# Designing an antibody against an FtsK gamma domain

The target is an FtsK gamma domain-containing protein from the Bacillus cereus group.

Target sequence: MGDEFNDVRKINEDMNRLYKFAKQEVIEQQVASVSFLQRKFWIGYIMAYEMMGKIKRTIEETLSEMVQ

Starting antibody Fv, numbered sequentially along each chain: VH: QVQLQQSGAELVKPGASVKISCKASGYTFTDYDMNWVKQRPGKGLEWIGQIHPKDGETNYNGKFKGKATLTADKSSSTAYMQFSSLTSEDSAVYFCARQSYYGFSGLDYWGQGTTLTVSS VL: DIQMTQTTSSLSASLGDRVSISCRASQDILSKLNWYQQKPDGTVKLLIHYTYILQSGVPSRFSGSGFGTDYSLTITNLEQEDIATYFCQQMLFTPLTFGAGTKLEIK

Modelled complex:
Amino acid sequence: MGDEFNDVRKINEDMNRLYKFAKQEVIEQQVASVSFLQRKFWIGYIMAYEMMGKIKRTIEETLSEMVQ
Amino acid sequence: QVQLQQSGAELVKPGASVKISCKASGYTFTDYDMNWVKQRPGKGLEWIGQIHPKDGETNYNGKFKGKATLTADKSSSTAYMQFSSLTSEDSAVYFCARQSYYGFSGLDYWGQGTTLTVSS
Amino acid sequence: DIQMTQTTSSLSASLGDRVSISCRASQDILSKLNWYQQKPDGTVKLLIHYTYILQSGVPSRFSGSGFGTDYSLTITNLEQEDIATYFCQQMLFTPLTFGAGTKLEIK
């Protein structure tokens, strides 16, 4: 039991907030490139690639729910 | 092993231009962005900008737009920073610094610094 | 722009001491905080990125902590080679910004 469990929870919270900022930027700027995320948020290619994939899937799910 | 070797010290007059080089070795030059940082005594560190060597795309601190120009030569694995219209406020030590590629970014390797003195 | 504040400009300590260097951001930086060491000869190296992650080859007596706007670098069992200036730096948003530095001296 200790600070390591609390640190993992804090890191996850920060990652979720970073994702939220990244999704908002992708929507507002209408830019869907991995390099945009890398430069805007100062992250490596693999992390940016995975983040962009998640953003695109979330946007597609939202649009699918709105279409009858 | 990763090394960034910068060009030597420069002593120039106001109004001149100067080009500082940063030669990279020990890694694939085009895989990592290169950053430039200014250090004046008592003023700390200021980020100037970055260049993506693969495509030449740049991103500048607004304070240095129009003052600094970043370029890269893939064939020589060398990044360059050129200043124009130099003033005494440009006297500083200038570093190149590699941006880490994986995970969360940091400036993981730094050149030895290049001292620029602008003297009237 | 995000301002990074290191309120202590210099710090004097003895060999074997434990010291902590503080850094405050003007806004939440989501733990995207790096620490750099500049030796007296001017050479700079990355010690810690993302608040907590020690770079390869950095002694384990260095550690980072913090969250939100408040961060610190801790050095235990202080050694002579730790004489340097320590800079924090946020890497969340452009422009990247650094603290003014904390110079560590050994008495």

All structures and binding effects here are computed predictions, not laboratory measurements.

## The target's Trp42 and its surroundings

Heavy-chain Gln99, in CDR-H3, packs against the target's Trp42. What does histidine in its place do?

Prediction: The mutation is neutral and is not kept. Histidine also rests against Trp42, so either polar side chain seems adequate.

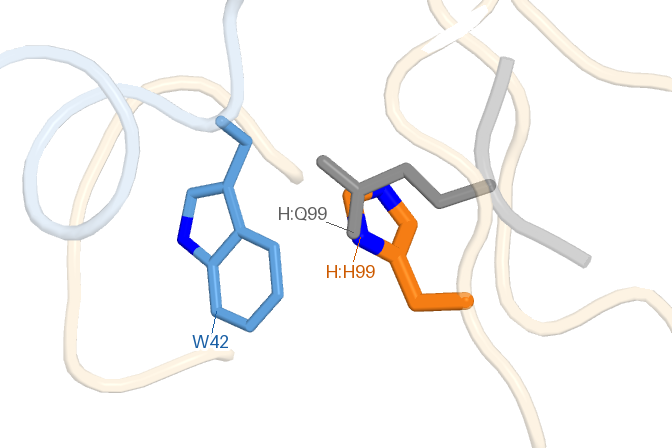
Histidine in place of heavy-chain Gln99 beside Trp42, with the old side chain gray, the new one orange and target residues blue. Dashes in these pictures mark polar contacts in a single prediction; the text follows the consensus of the predictions, so the two can differ.

Light-chain Lys32, in CDR-L1, hydrogen-bonds to the target backbone at Phe41 and Trp42. How does arginine compare?

Prediction: It scores above the start and joins the best design so far. Both bonds remain, and arginine's broad guanidinium group may serve the backbone carbonyls better.

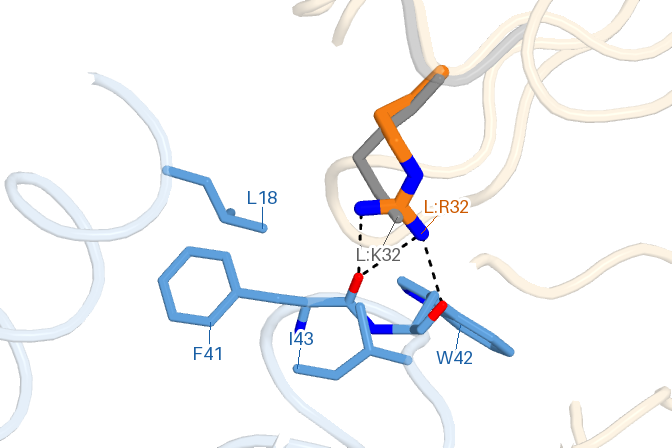
Arginine in place of light-chain Lys32, with target Leu18, Phe41, Trp42 and Ile43.

Heavy-chain Asp33, in CDR-H1, only grazes the target's Arg39. What happens with leucine there?

Prediction: The modelled interaction gets weaker, so aspartate stays. Leucine does pack against Arg39, but probably cannot compensate for removing a negative charge near it.

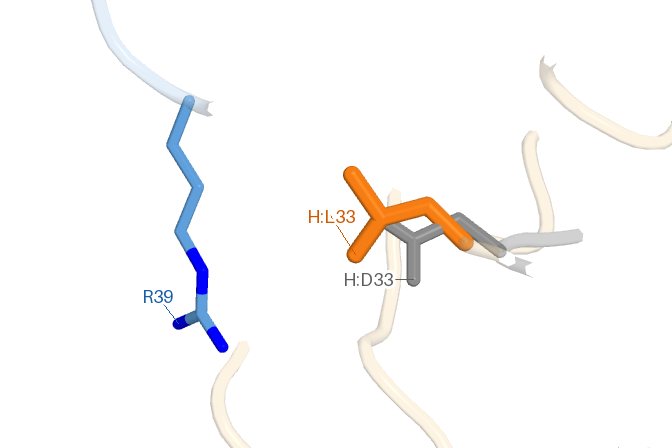
Leucine in place of heavy-chain Asp33, with target Arg39.

What about phenylalanine in place of light-chain Arg32, which bonds to the backbone of target Phe41 and Trp42?

Prediction: Predicted affinity falls sharply, and arginine stays. No reliable binding arrangement emerges, plausibly because the bulky ring cannot donate those hydrogen bonds.

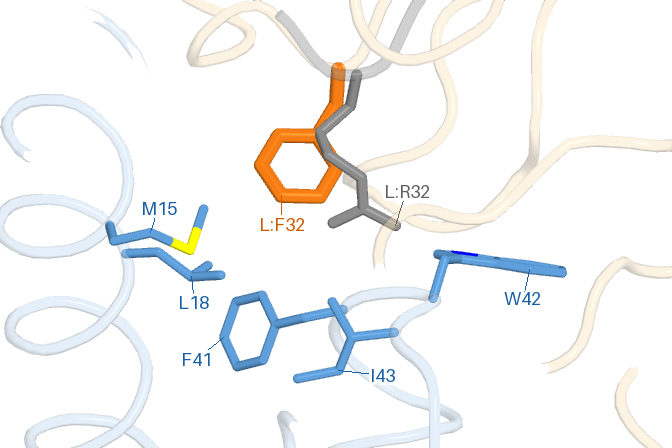
Phenylalanine in place of light-chain Arg32, with target Met15, Leu18, Phe41, Trp42 and Ile43.

Light-chain Thr94, in CDR-L3, hydrogen-bonds to the target's Trp42. What follows from aspartate in its place?

Prediction: The design scores about level with the best so far and is set aside. Aspartate keeps a hydrogen bond to Trp42, apparently doing the same job.

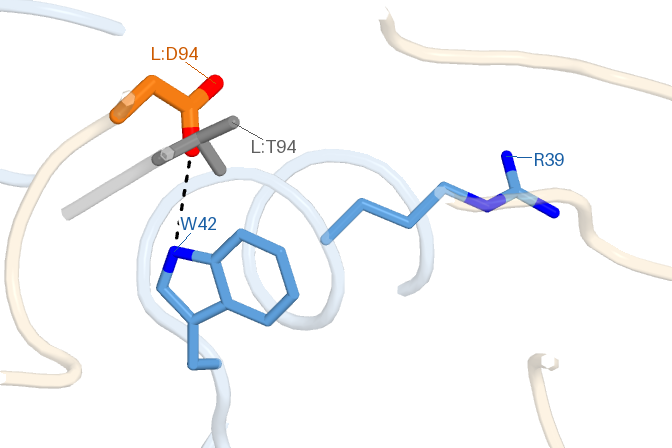
Aspartate in place of light-chain Thr94, with target Arg39 and Trp42.

Heavy-chain Ser105, in CDR-H3, packs on target Trp42 and bonds to its backbone, while light-chain Tyr50, in CDR-L2, touches target Ile11. What results from arginine in place of Ser105 together with isoleucine in place of Tyr50?

Prediction: The pair is strongly deleterious and is dropped. The complex cannot be placed with confidence. Arginine may crowd the Trp42 loop, or the tyrosine ring may be missed; the two effects cannot be separated.

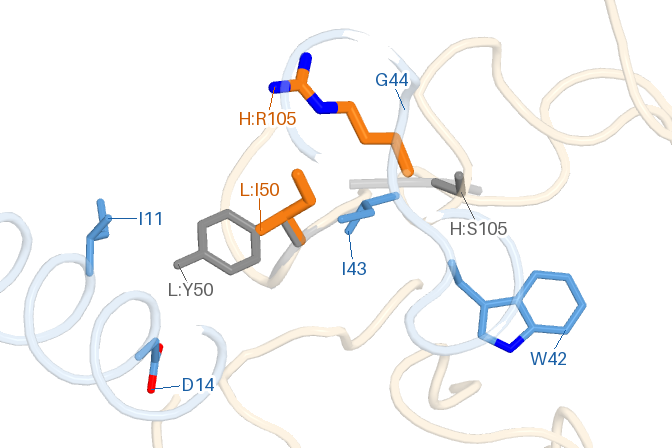
Arginine in place of heavy-chain Ser105 and isoleucine in place of light-chain Tyr50, overlaid on the earlier design's pose, with target Ile11, Asp14, Trp42, Ile43 and Gly44.

## The target's helical face

Light-chain Leu92, in CDR-L3, lightly brushes the target's Leu18, Lys40, Phe41 and Trp42. How does phenylalanine fare there?

Prediction: Predicted affinity rises, and the mutation is carried forward. The ring packs against Leu18, Phe21 and Phe41, probably filling a hydrophobic patch that leucine hardly reaches. Neighboring light-chain Phe93 gains contact with target Glu25 and Lys40, though some heavy-chain contacts are lost.

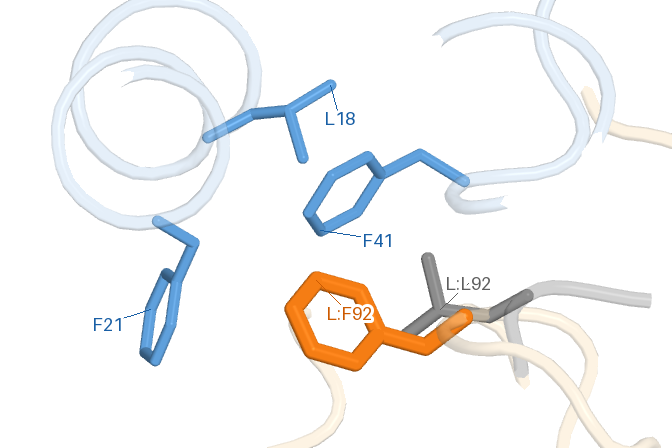
Phenylalanine in place of light-chain Leu92, with target Leu18, Phe21 and Phe41.

In CDR-L1, light-chain Leu30 lies against target Arg17, Leu18 and Phe21, while Ser31 just reaches target Asp14. What comes of isoleucine in place of Leu30 plus arginine in place of Ser31?

Prediction: The modelled interaction gets stronger, making this the best design so far. Ile30 packs on Asp14, Arg17 and Leu18. Arg31 lies against Lys10 and Asp14 and forms salt bridges with target Glu13 and Asp14. Charge pairing is a plausible reason, but this design cannot divide the credit between the mutations.

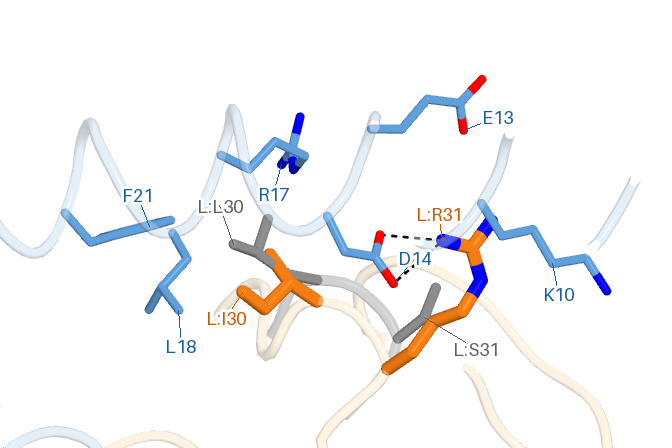
Isoleucine in place of light-chain Leu30 and arginine in place of Ser31, with target Lys10, Glu13, Asp14, Arg17, Leu18 and Phe21.

## Around the target's Phe41 and Trp42

Light-chain Leu96, in CDR-L3, touches the target's Trp42. What is the effect of valine in its place?

Prediction: Predicted affinity holds steady, and leucine is retained. Valine still reaches Trp42, suggesting that a shorter aliphatic side chain suffices.

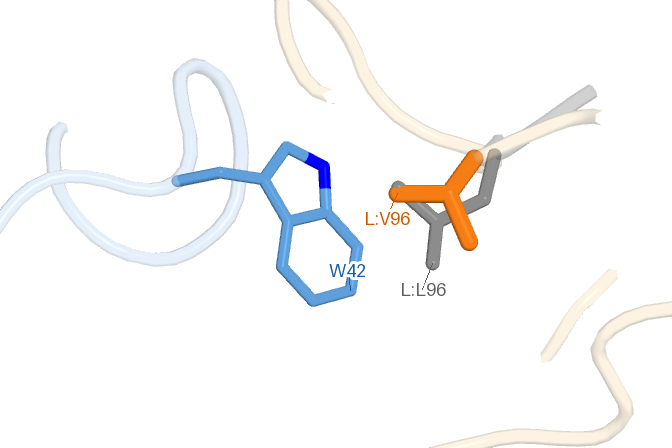
Valine in place of light-chain Leu96, with target Trp42.

Heavy-chain Gln50, in CDR-H2, and Ser105 both pack on target Trp42, with the serine also bonding to its backbone. What about arginine in place of Gln50 with threonine in place of Ser105?

Prediction: The combination is neutral and is not adopted. Both keep touching Trp42, while Thr105 adds a backbone hydrogen bond and reaches target Ile43. Arg50 packs against target Arg39, where repulsion between like charges may offset any gain.

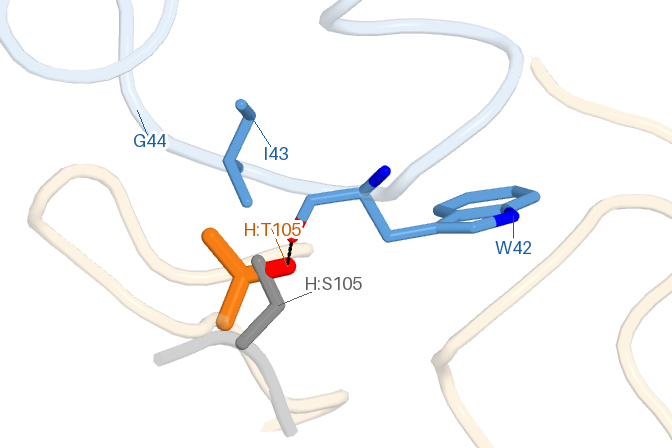
Threonine in place of heavy-chain Ser105, with target Trp42, Ile43 and Gly44.

Light-chain Phe92 now rests on the target's Phe21 and Phe41. How does tryptophan compare?

Prediction: It scores below phenylalanine, which stays. Tryptophan touches both rings and target Leu18, but light-chain Ile30 loses Leu18 and Phe93 loses target Glu25. The larger ring may displace its neighbors.

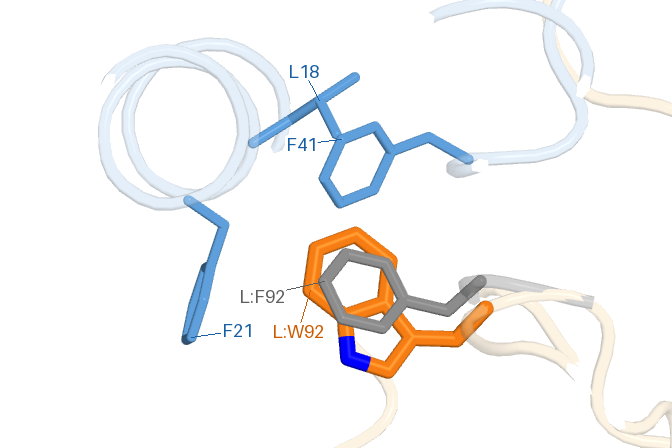
Tryptophan in place of light-chain Phe92, with target Leu18, Phe21 and Phe41.

What happens with threonine in place of light-chain Arg32, still bonded to the target backbone at Phe41 and Trp42?

Prediction: The mutation is deleterious and is discarded. Threonine makes no lasting target contact. Taken with lysine and phenylalanine, this suggests the position needs a long, positive hydrogen-bond donor.

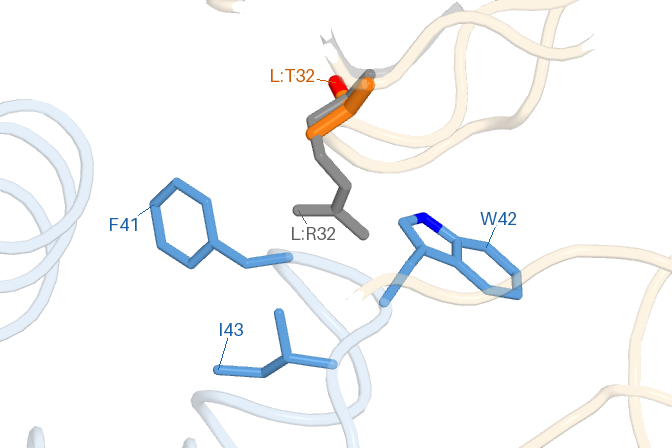
Threonine in place of light-chain Arg32, with target Phe41, Trp42 and Ile43.

## Polar contacts at the target's Asp14 and Lys40

Light-chain Arg31 packs on target Lys10 and Asp14 and pairs with Glu13 and Asp14. What does glycine in its place do?

Prediction: Predicted affinity falls, so arginine remains. Glycine has no steady hold on the target. Because only this position changes, the result supports a contribution from Arg31 itself, likely through its salt bridges.

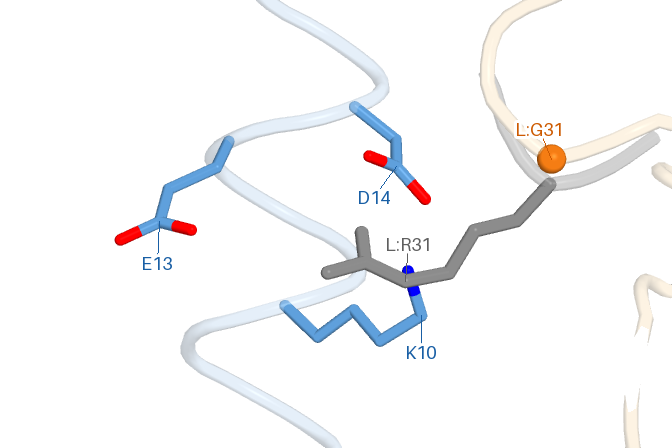
Glycine in place of light-chain Arg31, with target Lys10, Glu13 and Asp14.

Light-chain Thr94 now packs on target Lys40 and Trp42 and shares a backbone hydrogen bond with Lys40. How does serine fare there?

Prediction: The modelled interaction is essentially unchanged, and threonine is kept. Serine preserves these contacts, so the methyl group seems dispensable.

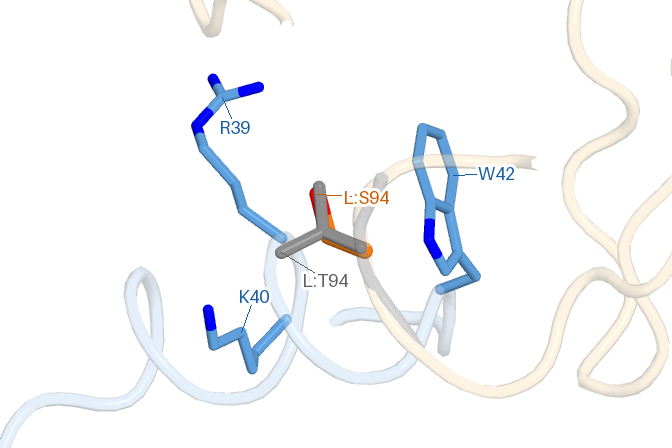
Serine in place of light-chain Thr94, with target Arg39, Lys40 and Trp42.

Light-chain Arg31 forms salt bridges with target Glu13 and Asp14, while light-chain Tyr50 touches target Ile11 and hydrogen-bonds to Asp14. What follows from threonine in place of Arg31 and asparagine in place of Tyr50?

Prediction: The design scores far below the best so far and is dropped. Thr31 offers only a hydrogen bond to Asp14, Asn50 makes no stable contact, and light-chain Arg32 loses its bond to target Phe41. Shortening both side chains probably loosens the grip on this helix, though their shares are unknown.

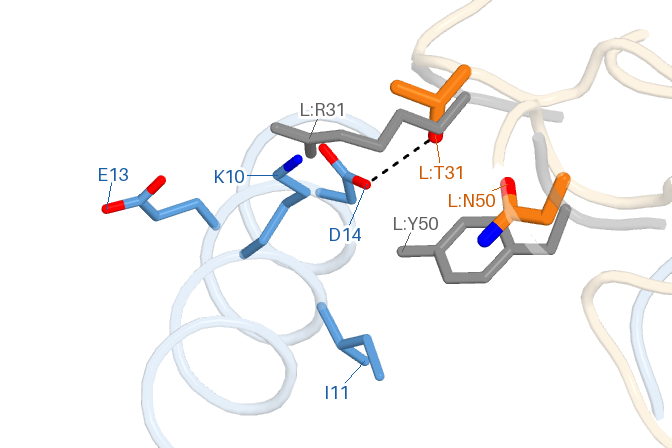
Threonine in place of light-chain Arg31 and asparagine in place of Tyr50, with target Lys10, Ile11, Glu13 and Asp14.

## The whole interface

The best design overall carries light-chain Ile30, Arg31, Arg32 and Phe92, with the heavy chain unchanged. It scores far above the start, and its predicted interface is moderately confident.

Final sequence: VH: QVQLQQSGAELVKPGASVKISCKASGYTFTDYDMNWVKQRPGKGLEWIGQIHPKDGETNYNGKFKGKATLTADKSSSTAYMQFSSLTSEDSAVYFCARQSYYGFSGLDYWGQGTTLTVSS VL: DIQMTQTTSSLSASLGDRVSISCRASQDIIRRLNWYQQKPDGTVKLLIHYTYILQSGVPSRFSGSGFGTDYSLTITNLEQEDIATYFCQQMFFTPLTFGAGTKLEIK

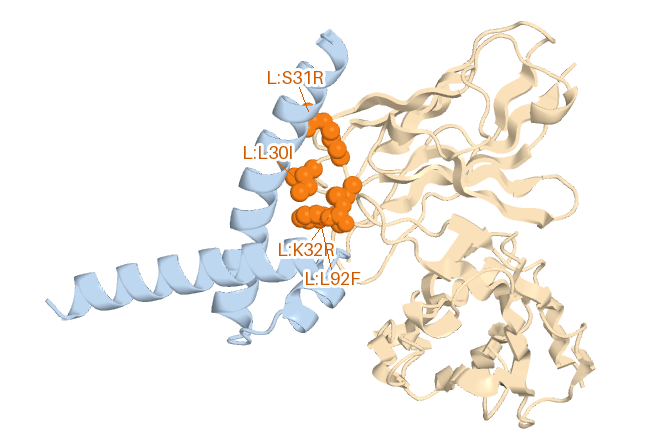
The final complex, with the target pale blue, the antibody pale orange and the mutated side chains as orange spheres.

The predictions favor enclosing the target's Trp42 with heavy-chain Trp47, Gln50, Gln99 and Ser105 and light-chain Met91, Thr94 and Leu96. Conservative mutations at heavy-chain 99 and light-chain 94 and 96 are tolerated without gain.

In the light chain, they favor arginine at 32 for the target backbone at Phe41 and Trp42, arginine at 31 for target Glu13 and Asp14, and phenylalanine at 92 for target Phe21 and Phe41. Aliphatic Ile30 covers target Leu18. Light-chain Tyr50 looks worth keeping, although it only changes alongside other mutations.

They disfavor phenylalanine or threonine at light-chain 32, loss of arginine at 31, tryptophan at 92, and leucine in place of heavy-chain Asp33 near the target's Arg39. Arginine at heavy-chain 105 is suspect but untested alone.